# Design review: an antibody Fv against a Flavobacteriales PWI domain-containing protein

The target was a PWI domain-containing protein from Flavobacteriales.

Target sequence: MPSFVRPMFHYTKSVLEKVSFDVQLFKKELKKAIQSLLPYELEELRKWLLQFTTEKPELKPFVALIP

Starting Fv, numbered sequentially along each chain: VH: QVQLVQSGAEVKKPGASVKVSCKASGYNSTEIDINWVRQAPGQGLEWMGEIFPLNGSTYYDEKFQGRVTMTRDTSISTAYMELSRLRSDDTAVYYCARGKNVLSNDFLYWGQGTTVTVSS VL: DIQMTQSPSFLSASVGDRVTITCRASQSIRNDLAWYQQKPEKAPKRLIYKASNLDSGVPSRFSGSGSGTEFTLTISSLQPEDFATYYCQQADDEPLTFGQGTKLEIK

The predicted pose of the binder on its target:
């Protein structure tokens, strides 16, 4: 089935990208995202984050924490 | 077993600096923030700041900005907290602590504490 | 900054009593509230995380409840080892802040 994500999911990715230079801000925004996104949106977020962190070693520990 | 072991007690004069160490074991120490919390005699707990050891990024409580420096040496799994221009009201037990995982902001594991006494 | 206010600051009680300690946040912290027990000359010990989740090895007589701005820690039947100081801590946003503590003493 194709992914069905809300506009809030795309906003969430945009925020995570914007704050990715600051691990403390990234952690804060990721925690909010995990609390607010639907299960299939979290699955899509994990896929995106795995790719996004390929060359960002300081952010890789967060990938395993997305349910 | 996750364990945080701190350096020993310190006695300092006003105006000096102190550097407390916190050696981590039982987990990959680079992947989880180390937080510093202090407690003056008979008083409550006061969060000072945190360091993410993988890249050394820090965040300090405004109250300590300009006086606190948090660092780490990843090769020996050790975090440090240095407090400068000490005064008598900096007398406290200083704790390092970490959460369960990188997203946690409460503290499951604590060091044993390091007593710092500032007296003339 | 999020200020945490505990009440009471001091509580005298007997073994077997039911005790309630409250903690109020100056703004909503959702359920990001932890409770700690601290005995003299020891580091704090986390009892409860996310307002109501009991840590492993913590006796079931301890329970937590609340969300938003008001939270409670309850000890259903005090035991001698429960006389200690208790702290709440908000884990929602930096700077991380603690309540001022509640010292629970034997009557």

The structures and binding effects described here, however plausible, were predicted rather than measured.

## 1. Heavy-chain V102L

V102 in CDR-H3 rested against F62 and L65 on a target helix. Leucine ranked better than the starting valine, and this candidate became the incumbent. L102 kept its contact with F62 but lost the one with L65. The longer side chain may have fitted this hydrophobic surface better, although the contacts alone did not explain the gain.

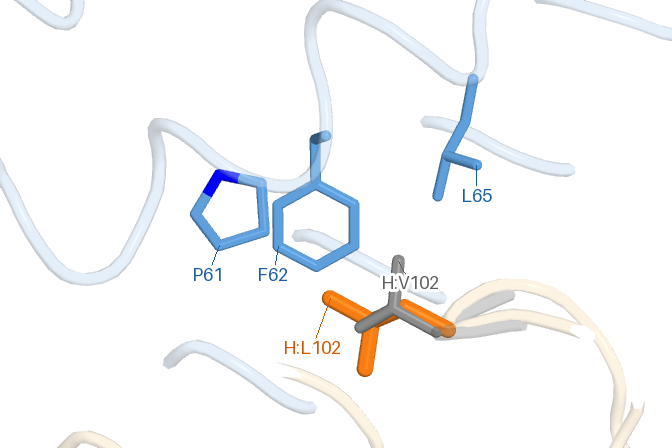
Heavy-chain V102L, with the old side chain in gray, the new one in orange, and target P61, F62 and L65 in blue. Throughout, dashed lines are the polar contacts of just the one model drawn; the discussion ignores those that don't recur across predictions.

## 2. Heavy-chain L108A

L108, also in CDR-H3, made no lasting contact with the target. Shortening it to alanine left the ranking about level, and the incumbent stayed. A108 likewise sat outside the interface, which probably explained the tolerance. Elsewhere, heavy-chain L102 reached target P61, while heavy-chain E50 lost touch with target Q24.

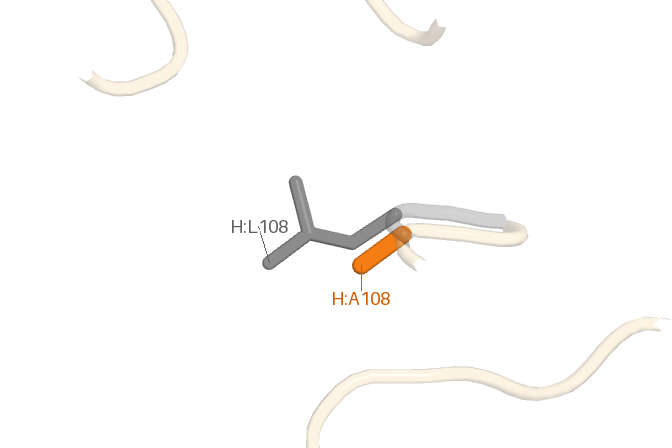
Heavy-chain L108A, with no target residue near enough to be drawn.

## 3. Heavy-chain S57H

S57 in CDR-H2 only grazed target V23 and Q24. The calculation disfavored histidine, and the mutation was dropped. H57 brushed target D22 and Q24 without engaging either firmly, suggesting that the ring added bulk with no useful interaction in return.

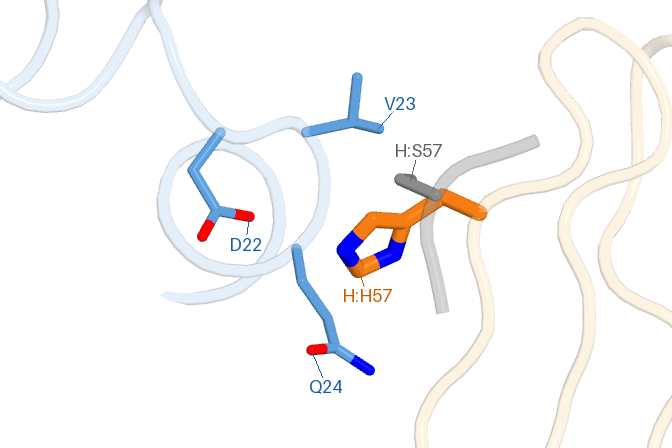
Heavy-chain S57H beside target D22, V23 and Q24.

## 4. Heavy-chain F52Q

The ring of F52 in CDR-H2 lay against target V23 and E58. With glutamine the modelled interface deteriorated, so phenylalanine stayed. Q52 held V23 but lost E58, and heavy-chain L102 gained contacts with target P61 and L65. A flexible amide was probably a poor substitute for the broad aromatic face.

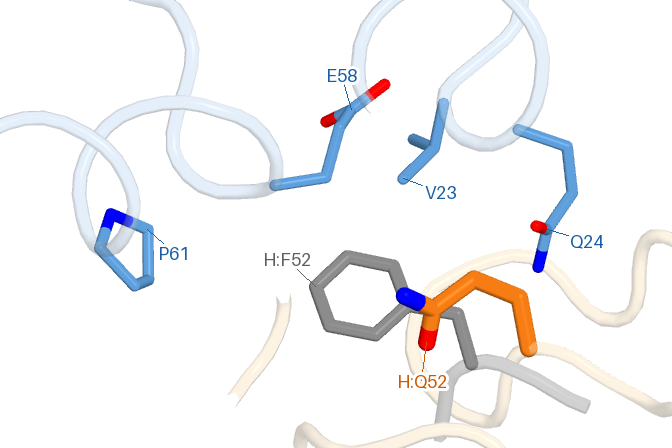
Heavy-chain F52Q with target V23, Q24, E58 and P61.

## 5. Heavy-chain D33R

D33 in CDR-H1 formed a hydrogen bond with target Q24 and a salt bridge with target K27. The arginine candidate ranked far worse and was set aside. Its placement on the target was too uncertain to assign contacts. A plausible reason was that a long, positive side chain both removed the salt bridge and repelled K27.

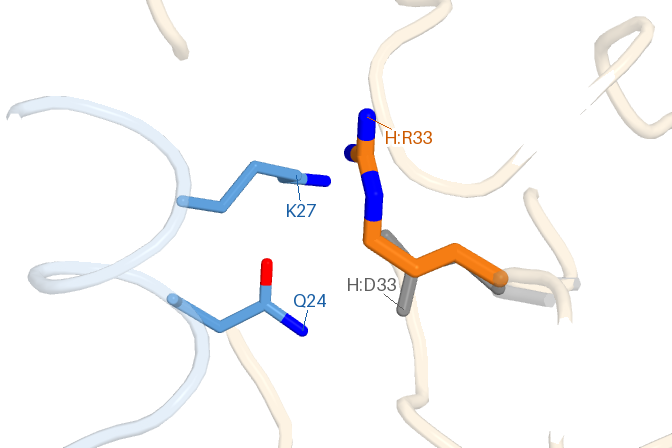
Heavy-chain D33R laid onto the earlier design's pose, with target Q24 and K27.

## 6. Heavy-chain S57I

This candidate put isoleucine in place of the serine that skimmed target V23 and Q24. It ranked worse than the incumbent and was not kept.

I57 pressed against both residues, but the pose shifted. Heavy-chain F52 left target V23 for K27 and F62, and the backbone of heavy-chain T58 hydrogen-bonded to Q24. Heavy-chain E31 and E50 lost target P61 and Q24, respectively. Together with S57H, this suggested that larger side chains fitted poorly here, even when they made contacts of their own.

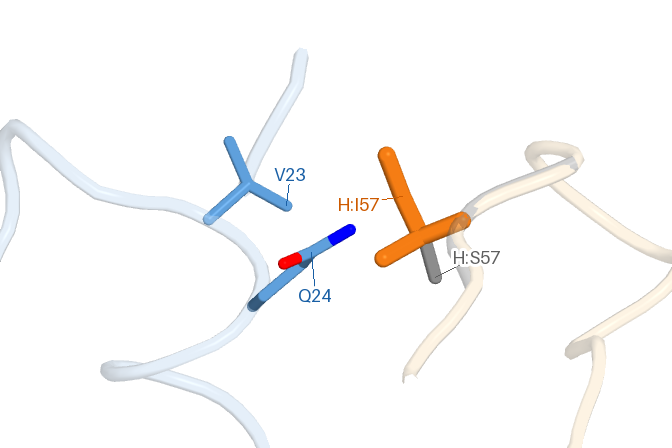
Heavy-chain S57I near target V23 and Q24, with the old binder laid onto the new pose.

## 7. Heavy-chain N101V

N101 in CDR-H3 leaned on target L65. Valine was strongly disfavored by the calculation, and asparagine remained. No reliable pose emerged, so contacts could not explain the loss. Although a nonpolar side chain might seem suited to a leucine neighbor, the loop may have depended on asparagine's polar group or backbone preferences.

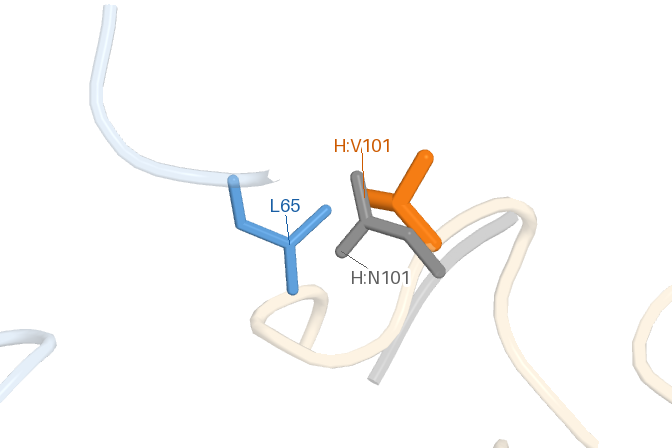
Heavy-chain N101V with target L65.

## 8. Light-chain E94D

E94 in CDR-L3 made only glancing contact with target K27 at this stage. Aspartate ranked about the same and did not displace the incumbent. The shorter acid had no persistent target contact, implying that the marginal reach toward K27 had contributed little in this background.

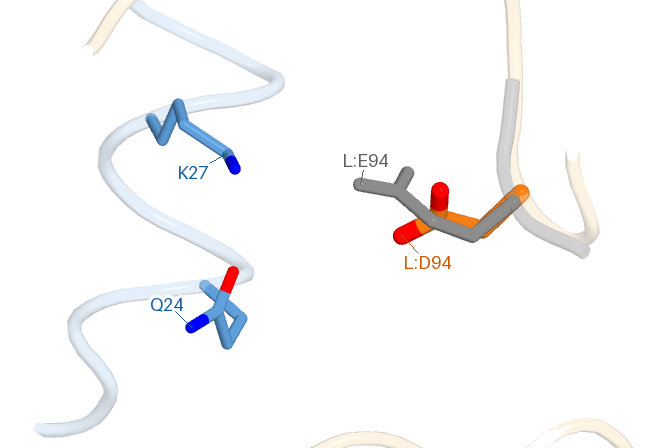
Light-chain E94D with target Q24 and K27.

## 9. Light-chain D92N

D92 in CDR-L3 lay just within reach of target K31. The calculation was essentially indifferent to asparagine, and the mutation was not carried forward. N92 touched K31 just as lightly, while heavy-chain L102 picked up target K27. The negative charge at this peripheral position appeared dispensable.

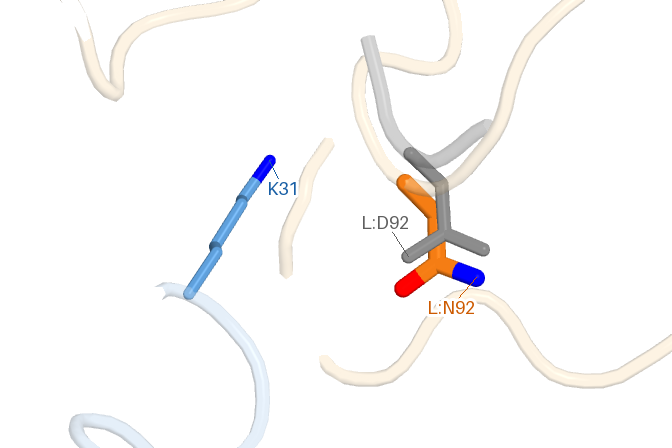
Light-chain D92N beside target K31.

## 10. Light-chain D32E

D32 in CDR-L1 formed a salt bridge with target K31. Lengthening it to glutamate made no clear difference to the ranking, so the incumbent stood. E32 preserved the bridge and added a hydrogen bond to target Q35. The cost of ordering a more flexible side chain may have offset that bond.

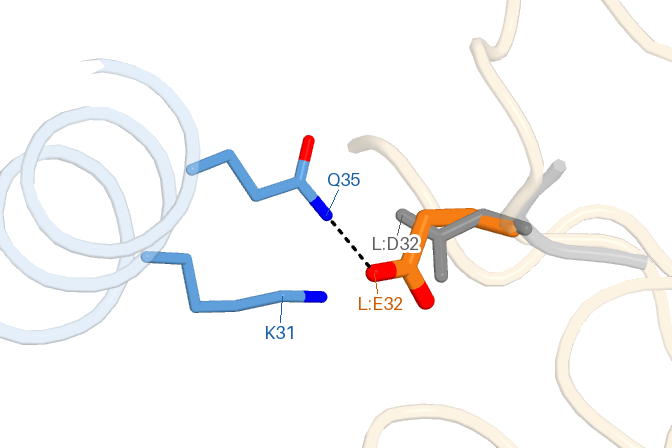
Light-chain D32E with target K31 and Q35.

## 11. Heavy-chain N101Y

Tyrosine replaced the CDR-H3 asparagine that contacted target L65. The modelled interface deteriorated, and the candidate was dropped.

Y101 found no stable partner, and the pose moved. Heavy-chain D33 gained a salt bridge to target K31, and heavy-chain F52 traded target V23 for K27 and P61. Heavy-chain E31 and E50 parted from target P61 and Q24, respectively. With both a compact aliphatic residue and a large aromatic one disfavored, asparagine seemed to matter for the loop's shape.

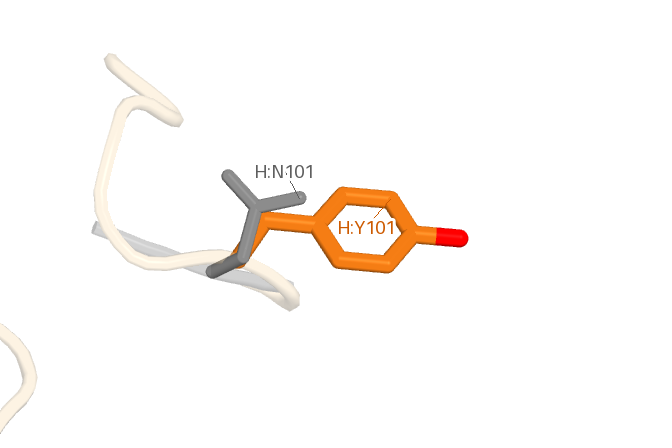
Heavy-chain N101Y, with the old binder laid onto the new pose and no target residue close enough to draw.

## 12. Light-chain D93Y

D93 in CDR-L3 was paired with target K28 through a salt bridge. Tyrosine ranked worse, so the acid was retained. Y93 made no consistent target contact, and the lost charge pair was the likely cost. Unlike neighboring light-chain D92, this aspartate had a well-defined partner.

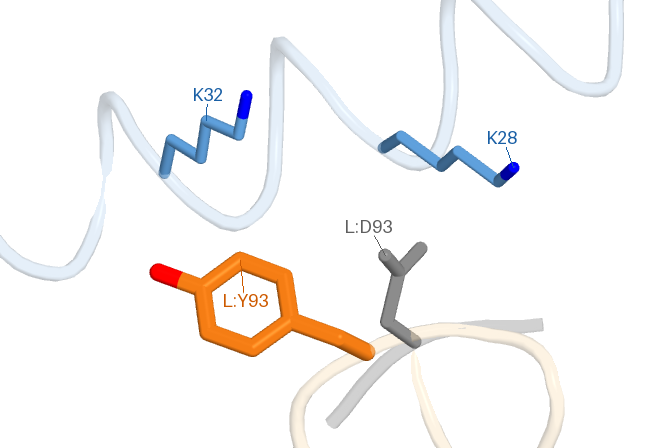
Light-chain D93Y with target K28 and K32.

## 13. Heavy-chain F52Y

This mutation added a hydroxyl to the CDR-H2 ring that sat against target V23 and E58. The modelled interface improved, and the candidate became the incumbent, carrying V102L with it. Y52 preserved both contacts and hydrogen-bonded to the backbone of E58. The gain probably came from adding a polar anchor without giving up aromatic packing.

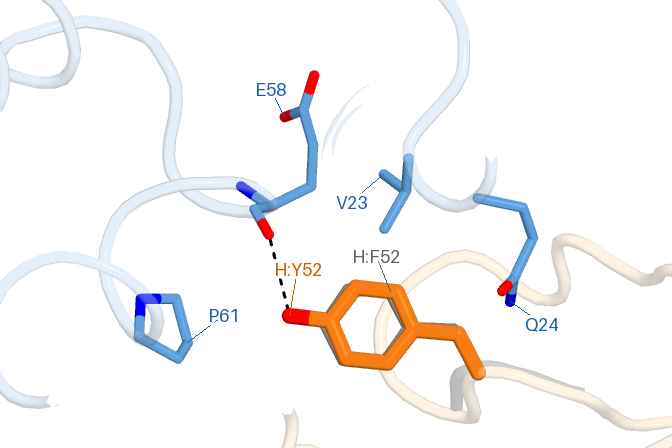
Heavy-chain F52Y among target V23, Q24, E58 and P61.

## 14. Heavy-chain D33F

Phenylalanine replaced the CDR-H1 aspartate that hydrogen-bonded to target Q24 and paired with target K27. This candidate ranked far better and took over as the incumbent.

F33 gave up those polar bonds and nestled against target V23, Q24 and K27. Other packing appeared too: heavy-chain L102 with target P61, heavy-chain L103 with target K31, and light-chain D93 with target K28. Heavy-chain E50 lost its contact with Q24 but still paired with K27.

Lysine and glutamine carry hydrocarbon segments beneath their polar tips. The ring probably covered these along with V23, while avoiding the cost of stripping water from a charged group. That reading also fitted the poor result for arginine, which was large but charged.

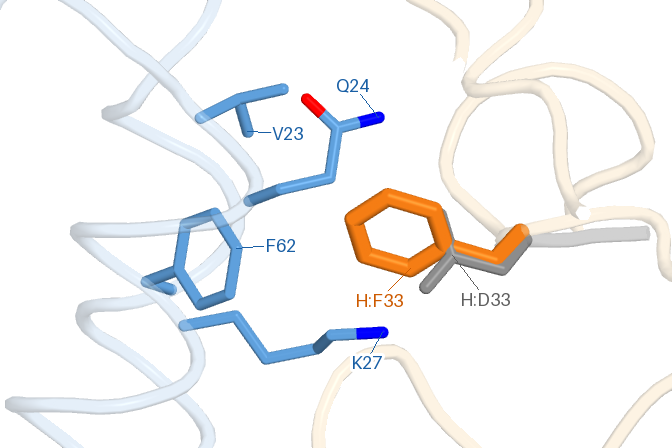
Heavy-chain D33F with target V23, Q24, K27 and F62.

## 15. Heavy-chain E50A

E50 in CDR-H2 formed a salt bridge with target K27. Alanine was neither favored nor disfavored, and the incumbent kept glutamate. A50 made no sustained target contact, and a bridge that light-chain E94 had by then formed with K27 also vanished. Meanwhile, heavy-chain Y59 settled against target D22 and hydrogen-bonded to it and to the backbone of target Q24, which may have compensated.

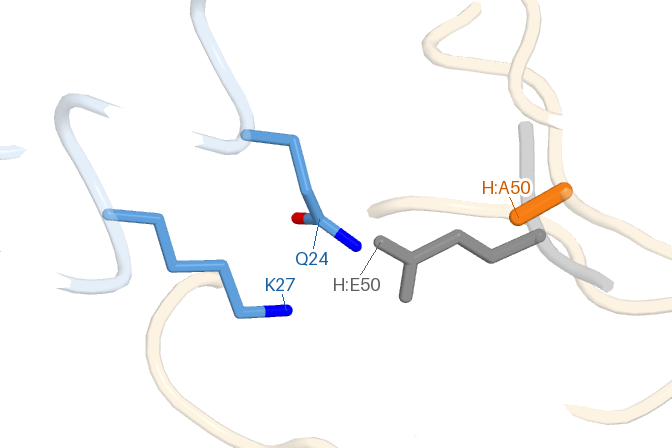
Heavy-chain E50A with target Q24 and K27.

## 16. Heavy-chain Y52H

Y52 in CDR-H2 contacted target V23 and E58 and hydrogen-bonded to the E58 backbone. With histidine the modelled interface deteriorated sharply, so tyrosine stayed. H52 still touched both residues but lacked the hydrogen bond, while heavy-chain L103 gained target K27. The missing bond and the smaller, more polar ring probably both contributed, consistent with the earlier result for glutamine.

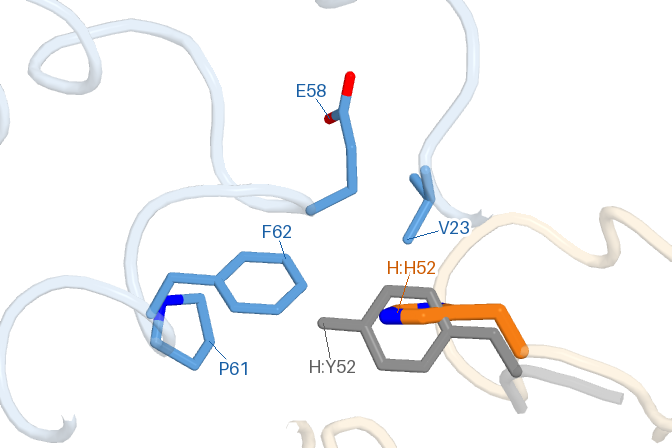
Heavy-chain Y52H with target V23, E58, P61 and F62.

## 17. Heavy-chain Y59H

Y59 in CDR-H2 rested on target Q24. The histidine candidate ranked roughly level with the incumbent and was not adopted. H59 maintained that contact, and heavy-chain L103 reached target K27. Either ring apparently offered enough surface for this polar neighbor.

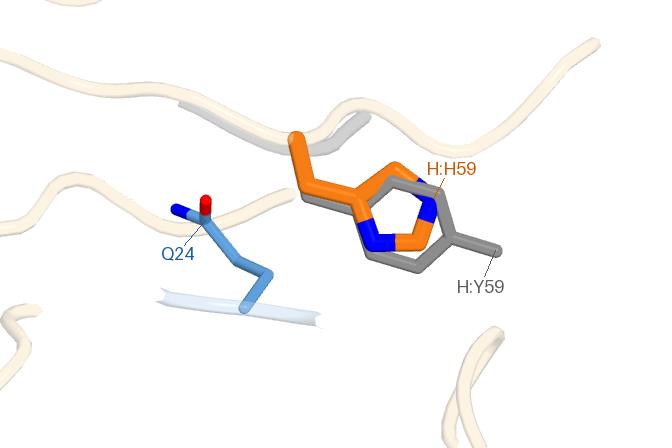
Heavy-chain Y59H beside target Q24.

## The final design and what the target favored

The best design overall carried heavy-chain D33F/F52Y/V102L and an unchanged light chain. It ranked far better than the start, and its interface was predicted with confidence.

Final sequence: VH: QVQLVQSGAEVKKPGASVKVSCKASGYNSTEIFINWVRQAPGQGLEWMGEIYPLNGSTYYDEKFQGRVTMTRDTSISTAYMELSRLRSDDTAVYYCARGKNLLSNDFLYWGQGTTVTVSS VL: DIQMTQSPSFLSASVGDRVTITCRASQSIRNDLAWYQQKPEKAPKRLIYKASNLDSGVPSRFSGSGSGTEFTLTISSLQPEDFATYYCQQADDEPLTFGQGTKLEIK

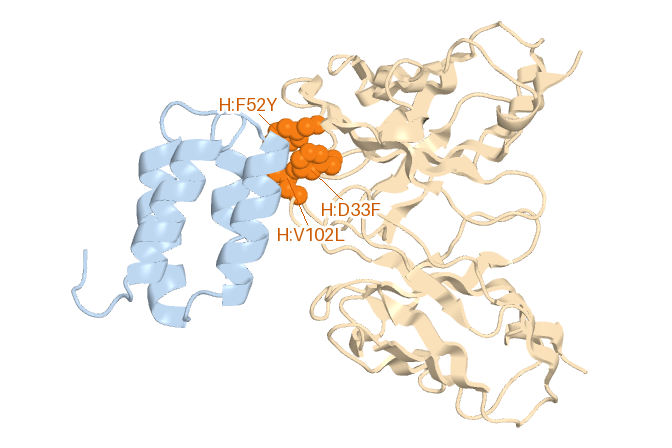
The whole final complex, with the target in pale blue, the binder in pale orange, and the heavy-chain D33F/F52Y/V102L side chains as orange spheres.

The predictions favored aromatic and aliphatic packing from the heavy chain. Position 33 did best with phenylalanine against target V23, Q24 and K27, and position 52 with a tyrosine that reached the backbone of target E58. Leucine was preferred to valine at heavy-chain 102, beside target P61 and F62. Heavy-chain L103, never varied, covered target L30, K31, F62 and L65.

Around this packing, acids met the target's lysines. The calculation preferred aspartate to tyrosine at light-chain 93, opposite K28, and accepted either acid at light-chain 32, opposite K31. Heavy-chain E50 and light-chain E94 paired with K27, although one candidate lost both bridges without a clear penalty. Light-chain 92 and heavy-chain 59 and 108 tolerated the mutations tried.

The predictions argued against arginine at heavy-chain 33, smaller polar residues at heavy-chain 52, added bulk at heavy-chain 57, and valine or tyrosine in place of heavy-chain N101.